User: The site on this target poses a mixed chemical problem: aromatic rings and a proline lie among acidic side chains, with a few basic ones nearby. A binder has to cover the greasy parts while answering the charges. The target is a DUF6794 domain-containing protein from Monoglobus pectinilyticus.
Target sequence: MNLYSEIENIFPTLESLFSEKDLLKFKNTRIIDLYRYHFGLGTWIRNNLIYPKDSVLCDLFIENGIEQPDDMSSFIIKLFHYYVWNKI
The binder is a nanobody, numbered straight along its chain.
Starting nanobody: EVQLVESGGGLVQAGESLRLSCAASGSLSSKRVEGWYRQPPGKQREGVAAIVSDGRKYYAESVKGRFAISKANAKNTVYLQMNSLRPEDTAVYYCKVFQRRQRYWGQGTQVTVSS

This is the structural model for those sequences.
């Protein structure tokens, strides 16, 4: 099981959390400003995808040397931002 | 087992400052993440600030520039310096530690900001 493939599998779910207006705002956010989502989208990611016991995604992050949940969510947000840019 | 004790809350006027402290004890990991969350009256708990084990810091947009998280590793204590306080900062403030895939919460300290 590959970390990147597991992250890609969650992108439709993350997209569904946004209205069209909020997704456009997210798309137009500069990469250096993505930290602004840490306690919004990032909190959702950590609570639903990282913190649950036996999270496969958390295990994959740890196997790849990313052990901090805040870094895990930051990594996912950056990849999701790239996905939104390429899809829309 | 980790125990967390917050202190430093109180009643202040808008524009004033407070410093919260959270003393951690028990079986602590050097890889732990420490943070502050708050629960405003009648609302869900929301994130305020976090400091990861290598010192990187994260802030909620609503507090960035006004609040500063720091830690003293020798004392196992994390701090939240809260400047330019506003009535909307009124909440119970909770310390959080995440380590070894477990979250630990303090009992909270009340911060009330009057206009």
């Amino acid at each position: 099981m590959n970390l990147y493939s597991e992250i890609e599998n969650i992108f439709p779910t993350l997209e569904s959390l946004f209205s069209e207006k909020d997704l456009l705002k997210f798309k137009n956010t500069r990469i250096i400003d993505l930290y602004r989502y840490h306690f919004g989208l990032g909190t959702w990611i950590r609570n639903n995808l990282i913190y649950p016991k036996d999270s496969v995604l958390c295990d994959l992050f740890i196997e790849n040397g990313i052990e901090q949940p805040d870094d895990m969510s930051s990594f996912i947000i950056k990849l999701f931002h790239y996905y939104v840019w390429n899809k829309i | 087992e980790v125990q967390l004790v917050e202190s430093g809350g109180g009643l202040v006027q808008a524009g004033e400052s407070l410093r919260l402290s959270c003393a951690a004890s028990g079986s602590l990991s050097s890889k732990r993440v420490e943070g502050w969350y708050r629960q405003p009256p009648g609302k869900q708990r929301e994130g305020v600030a976090a400091i990861v084990s290598d010192g990187r810091k994260y802030y909620a947009e609503s507090v960035k520039g006004r609040f500063a998280i720091s830690k003293a590793n020798a004392k196992n204590t994390v701090y939240l310096q809260m400047n330019s306080l506003r009535p909307e900062d009124t909440a119970v403030y909770y310390c959080k530690v995440f380590q070894r895939r477990q979250r630990y919460w303090g009992q909270g300290t009340q911060v009330t900001v009057s206009s």
What can be said about it before any substitution?

Model: Only a little, because its modelled pose is not settled enough to read contacts from. Everything here, structures and affinities alike, is the output of a structure prediction model; no assay has tested it. Each candidate is built from the best design so far and replaces it only if predicted affinity rises.

User: The first candidate has Lys31 to Arg in CDR1 and Phe98 to Tyr in CDR3. One keeps a positive charge, the other adds a hydroxyl to a ring. What happens?

Model: Predicted affinity increases, so both substitutions are carried forward. A readable interface now appears. The binder's Arg31 forms a salt bridge with the target's Glu67, and its backbone hydrogen-bonds to Gln68. Tyr98 lies against the target's Tyr51 and Pro69. A polar ring probably suits that mixed patch, but the two changes came together and can't be credited separately.

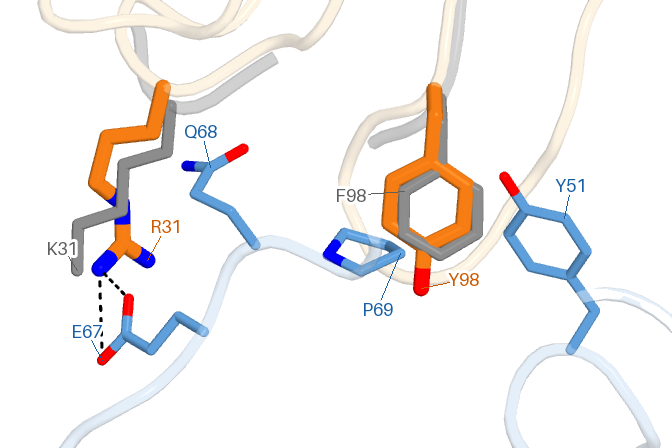
Lys31 to Arg and Phe98 to Tyr, with old side chains gray, new ones orange, and the target's Tyr51, Glu67, Gln68 and Pro69 blue. Each close-up shows one of several predicted models, with close polar atoms joined by dashes; the text follows the consensus of the predictions, so the two can differ.

User: Next, Arg32 to Asp in CDR1 with Arg101 to Pro in CDR3. Two positive charges go, and one becomes negative. Does the interface tolerate that?

Model: No, predicted affinity decreases sharply. In the best design so far, Arg32 only grazes the target's Gln68, while Arg101 sits against Cys58 and Ile62 and forms a salt bridge with Asp59. With both replaced, the model finds no dependable pose. Proline cannot replace the charge facing Asp59, which is a likely part of the loss, though the pair leaves the shares unknown.

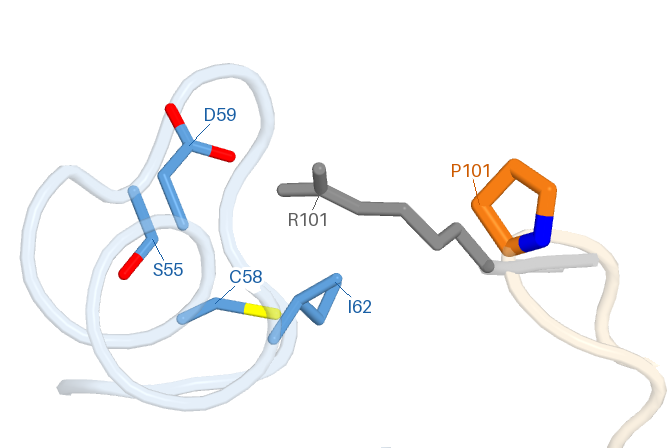
Arg101 to Pro, laid onto the earlier design's pose, near the target's Ser55, Cys58, Asp59 and Ile62.

User: Now Tyr58 to Trp in CDR2, together with Arg101 to Gly. Could a larger ring at 58 make up for a missing side chain at 101?

Model: The model says not: predicted affinity decreases by a large margin. Tyr58 had rested against the target's His38, Phe39 and Asp70 and hydrogen-bonded to Asp71. Arg101 had held its contacts with Cys58, Ile62 and Asp59. Neither set survives in a reliable pose. Tryptophan keeps an aromatic ring but lacks tyrosine's hydroxyl, and glycine has no side chain to offer; either could contribute.

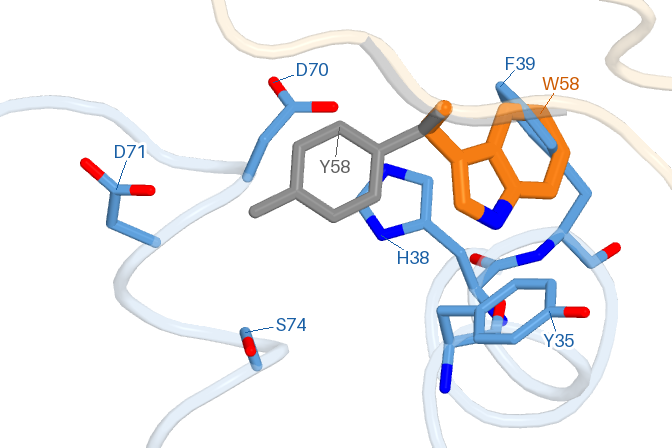
Tyr58 to Trp, laid onto the earlier design's pose, with the target's His38, Phe39, Asp70 and Asp71 among the residues drawn.

User: Position 58 again, this time Tyr58 to Arg, paired with Tyr98 to Trp. Arginine might like the acids near 58. Does it?

Model: Predicted affinity decreases here too, and the pose becomes unreliable. What goes missing is Tyr58's contact with the target's His38, Phe39, Asp70 and Asp71, along with Tyr98's packing on Tyr51 and Pro69. Arginine brings charge but no aromatic ring, so it may not cover the greasy part of the patch. The tryptophan at 98 could equally be at fault.

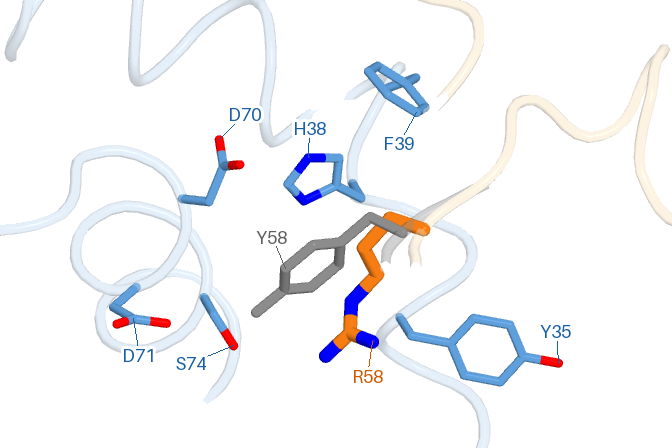
Tyr58 to Arg, near the target's Tyr35, His38, Phe39, Asp70, Asp71 and Ser74.

User: What about Val52 to Ser in CDR2 with Arg103 to Ile in CDR3? One side chain becomes smaller and more polar, the other loses its charge.

Model: Predicted affinity decreases. Val52 had packed against the target's Asp70, and serine only brushes it. Isoleucine at 103 still packs on Tyr51, as arginine did. Elsewhere, the binder's Val33 leaves Gln68 and Tyr58 loses its hydrogen bond to Asp71. The smaller serine may give CDR2 less support, but the pairing leaves that open.

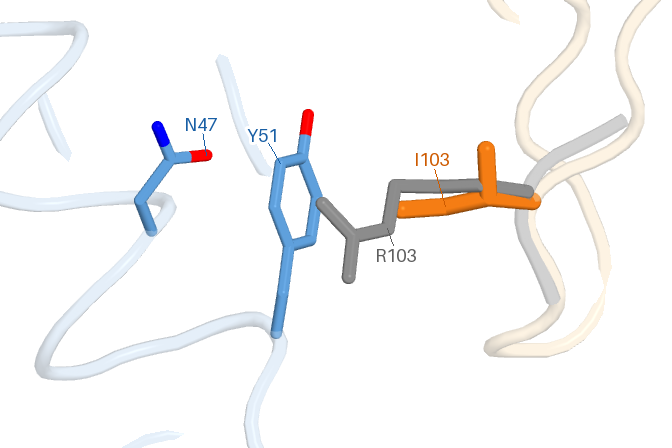
Arg103 to Ile, near the target's Asn47 and Tyr51.

User: Then Arg56 to Asn in CDR2 and Tyr98 to Ile in CDR3. Both new side chains are uncharged, and one is purely greasy. How does that fare?

Model: Predicted affinity decreases greatly. Arg56 had formed a salt bridge with the target's Asp71, and Tyr98 had packed on Tyr51 and Pro69; the model no longer places either with confidence. Asparagine is polar but cannot supply the positive charge, a plausible reason for some of the drop. Isoleucine's share is not separable.

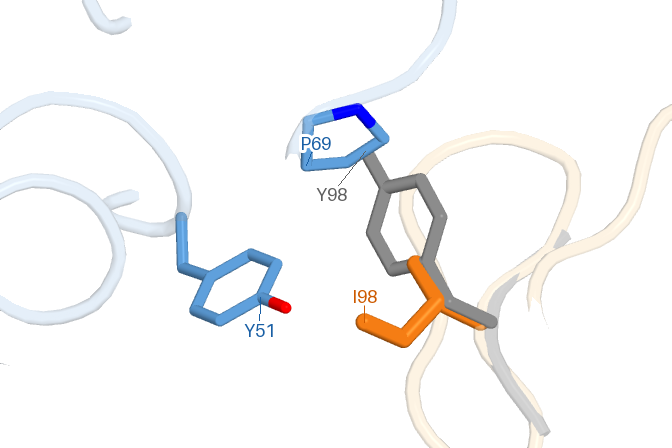
Tyr98 to Ile, laid onto the earlier design's pose, near the target's Tyr51 and Pro69.

User: Tyr58 to His, with Tyr98 to Asp. Histidine is a smaller ring, aspartate a negative charge. What is the result?

Model: A large loss: predicted affinity decreases far below that of the best design so far. The established contacts of both tyrosines, with His38, Phe39, Asp70 and Asp71 on one side and Tyr51 and Pro69 on the other, give way to an uncertain pose. Histidine has a ring without tyrosine's hydroxyl or full size, which may matter, but this candidate does not isolate it.

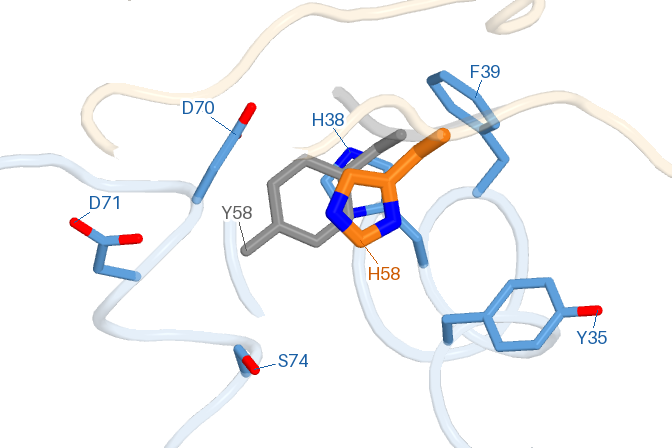
Tyr58 to His, near the target's Tyr35, His38, Phe39, Asp70, Asp71 and Ser74.

User: A single substitution now: Asp54 to Ser in CDR2, trading a negative charge for a small neutral side chain. Does it register?

Model: Strongly. Predicted affinity increases by a large margin, and Ser54 is carried forward. The contacts hardly explain it, since neither Asp54 nor Ser54 steadily touches the target. Val52 shifts its packing from Asp70 to Asp71, and Arg101 loses Ile62 while keeping Cys58 and Asp59. One possible reason is that a negative charge in CDR2 was unwelcome near a target surface rich in acids.

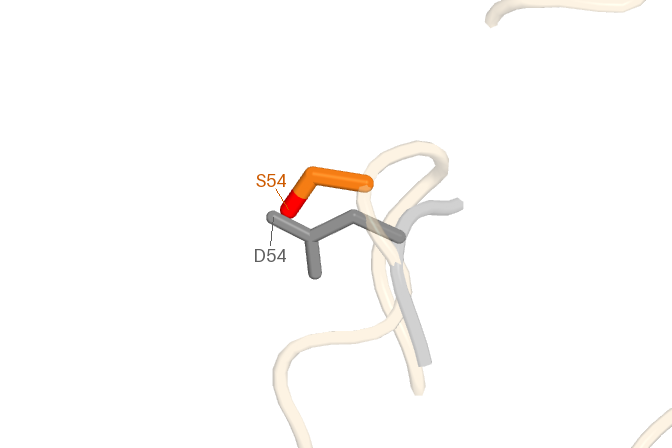
Asp54 to Ser, with no target residue close enough to be drawn.

User: Arg32 to Tyr in CDR1, alone. A charge is exchanged for an aromatic ring. Better or worse?

Model: Worse, as modelled: predicted affinity decreases. Both side chains merely graze the target's Gln68, so the listed contacts offer no explanation. Losing a positive charge near an acidic surface could play a part, but that is only an inference.

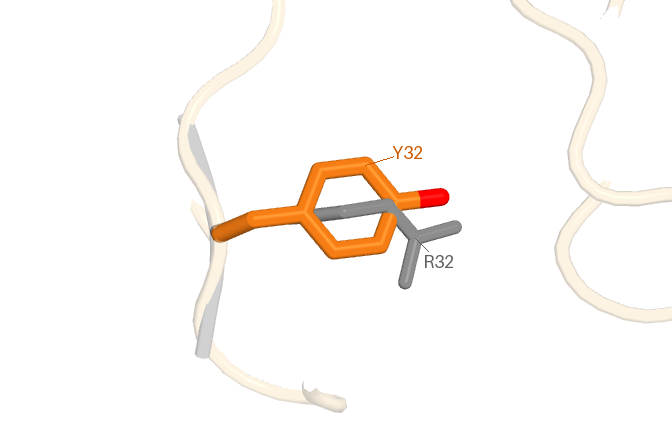
Arg32 to Tyr, with no target residue close enough to be drawn.

User: Arg101 to Gly, this time by itself. How much rests on that one side chain?

Model: A great deal, it seems, because predicted affinity decreases sharply. Arg101 packs on the target's Cys58 and forms a salt bridge with Asp59; glycine makes no steady contact. With nothing else changed, the loss belongs to this substitution, and the missing charge and bulk are the likely cause.

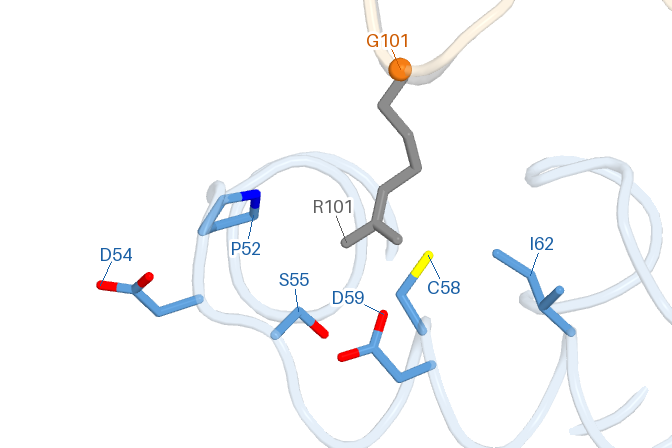
Arg101 to Gly, with the target's Cys58, Asp59 and Ile62 among the residues drawn.

User: Consider Ser29 to Ala in CDR1 with Gln102 to Glu in CDR3. Could a new negative charge find a partner?

Model: It finds one, yet predicted affinity decreases. Glu102 packs on the target's Lys53 and forms a salt bridge with it, where Gln102 had no steady contact. Position 29 touches nothing steadily before or after. Meanwhile Arg31 loses both its salt bridge with Glu67 and its backbone hydrogen bond to Gln68, and Val33 leaves Gln68. Arg32 now pairs with Glu67, and Arg101 hydrogen-bonds to Lys53's backbone, but the binder's Glu34 ends up near Asp70, a pairing of like charges. The CDR1 losses may outweigh the gains; which substitution causes them is unclear.

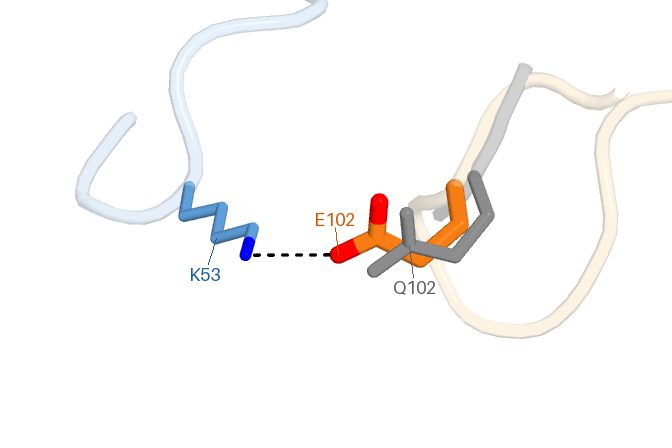
Gln102 to Glu, near the target's Lys53.

User: Next come Leu28 to Ile in CDR1 and Val52 to Thr in CDR2. The shapes barely change, but threonine adds polarity. Is that enough to matter?

Model: The pair does matter: predicted affinity decreases. Thr52 keeps its packing on the target's Asp71 but loses Gln68, while position 28 has no steady contact either way. Arg31 again loses its links to Glu67 and Gln68, Val33 leaves Gln68, and Glu34 comes close to Asp70. New hydrogen bonds from Tyr58 to Ser74 and from Arg101 to Ser55's backbone do not rescue the prediction. Threonine's polarity is a possible cause, not an isolated one.

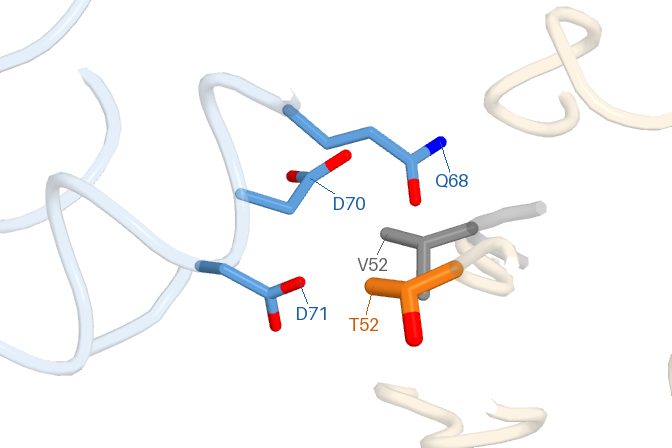
Val52 to Thr, near the target's Gln68, Asp70 and Asp71.

User: Now a CDR3 pair: Tyr98 to Asp and Arg101 to Met. Can methionine's length stand in for arginine's?

Model: Not fully, since predicted affinity decreases. Met101 packs broadly, on the target's Tyr51, Cys58, Pro69 and Met72, but the salt bridge with Asp59 is gone. Asp98 still packs on Tyr51 and Pro69 and adds a hydrogen bond to Tyr51. Arg32's backbone gains a hydrogen bond to Gln68, while Val52 loses its packing there. Greasy contact probably does not replace the lost charge pairing, though Asp98 may also contribute.

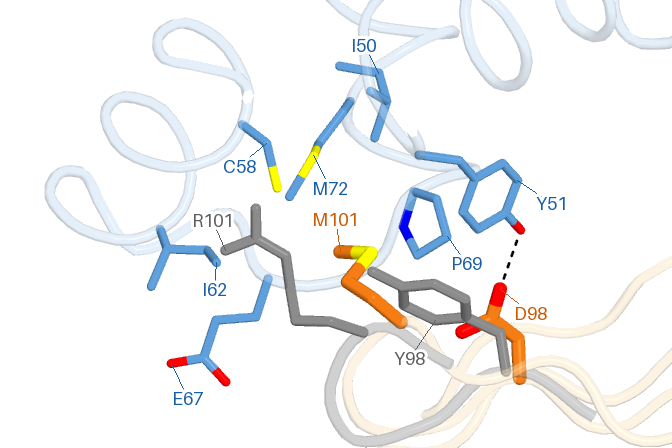
Tyr98 to Asp and Arg101 to Met, with the target's Tyr51, Cys58, Pro69 and Met72 among the residues drawn.

User: Arg56 to Ser in CDR2, again with Tyr98 to Ile. Does a smaller polar residue at 56 change the picture?

Model: It does not; predicted affinity decreases greatly. The salt bridge from Arg56 to the target's Asp71 and the packing of Tyr98 on Tyr51 and Pro69 both disappear from any trustworthy pose. Serine, like asparagine, lacks the positive charge, but isoleucine at 98 accompanies both, so position 56 is never tested alone.

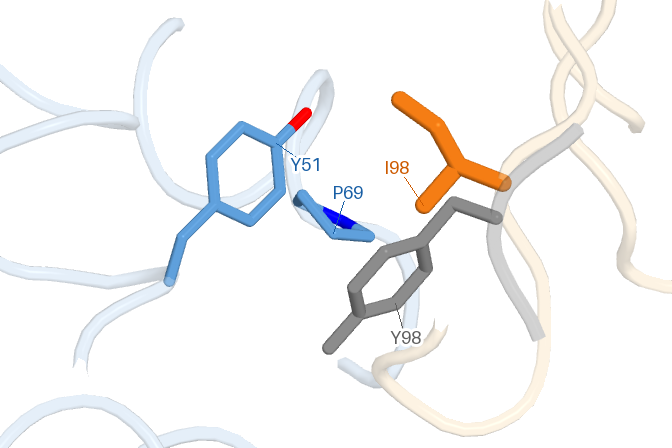
Tyr98 to Ile, near the target's Tyr51 and Pro69.

User: Val52 to Thr returns, without a partner. What does it do alone?

Model: On its own, it still lowers the prediction: predicted affinity decreases. Threonine stays against the target's Asp71 but gives up Gln68. This isolates the effect to position 52, where the added polarity is the likely drawback.

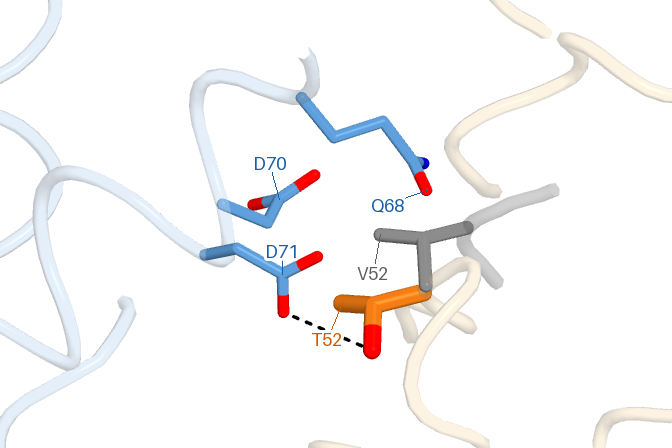
Val52 to Thr as a single substitution, near the target's Gln68, Asp70 and Asp71.

User: Leu28 to Ile, now with Gln102 to Glu. Both have appeared before with other partners. How do they do together?

Model: Predicted affinity increases, and both are carried forward. Glu102 forms a salt bridge with the target's Lys53, a sensible match of opposite charges. Position 28 still makes no steady contact. Arg31's backbone loses its hydrogen bond to Gln68, but its salt bridge with Glu67 remains, unlike in the earlier candidate with Glu102. The new salt bridge may help, though Ile28's share is unknown.

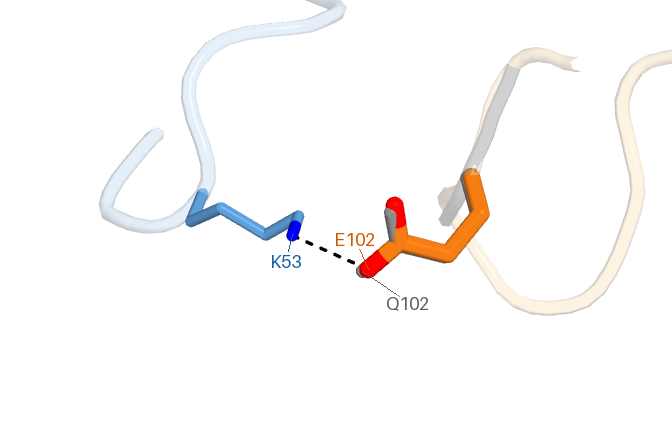
Gln102 to Glu, near the target's Lys53.

User: Which design stands at the end, and what does this target want from a binder?

Model: The last candidate is the best overall, with a confident modelled interface and predicted affinity far above the start. It carries Ile28, Arg31, Ser54, Tyr98 and Glu102.
Final nanobody: EVQLVESGGGLVQAGESLRLSCAASGSISSRRVEGWYRQPPGKQREGVAAIVSSGRKYYAESVKGRFAISKANAKNTVYLQMNSLRPEDTAVYYCKVYQRRERYWGQGTQVTVSS

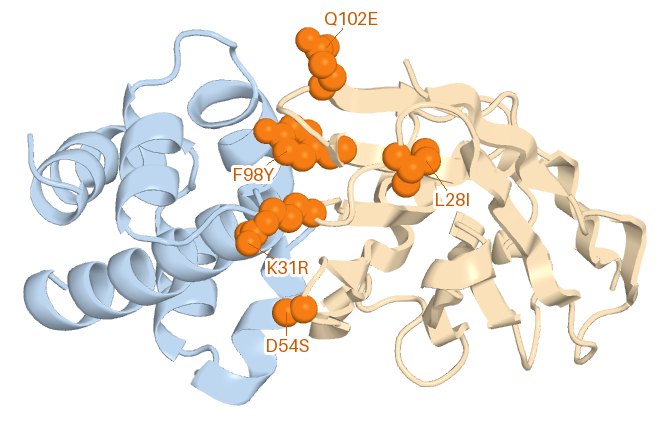
The whole final complex, target pale blue and binder pale orange, with the side chains that differ from the start as orange spheres.

The predictions favor positive charge facing the target's acids. Arg101, opposite Asp59, has the clearest support: glycine alone is very costly, and proline and methionine also fail in pairs. Arg56 pairs with Asp71 and Arg31 with Glu67, though neither is tested alone. Arg32 is also best left in place, for reasons the contacts don't show.

Tyrosine is favored at 58, against His38, Asp70, Asp71 and Ser74, and at 98, against Tyr51 and Pro69. Every replacement tried at either position came with a partner and lowered the prediction, so the preference is consistent but not isolated. At 52, a small greasy valine suits Gln68 and Asp71 better than threonine, and serine also did worse in a pair.

Negative charge needs care. Removing Asp54 helps markedly, whereas Glu102 can meet Lys53, with mixed results depending on its partner. In the final model, the binder's Glu61 likewise pairs with Arg36. So the predictions favor acids only opposite the target's basic residues, and advise against stripping charge from Arg101 or adding polarity at 52.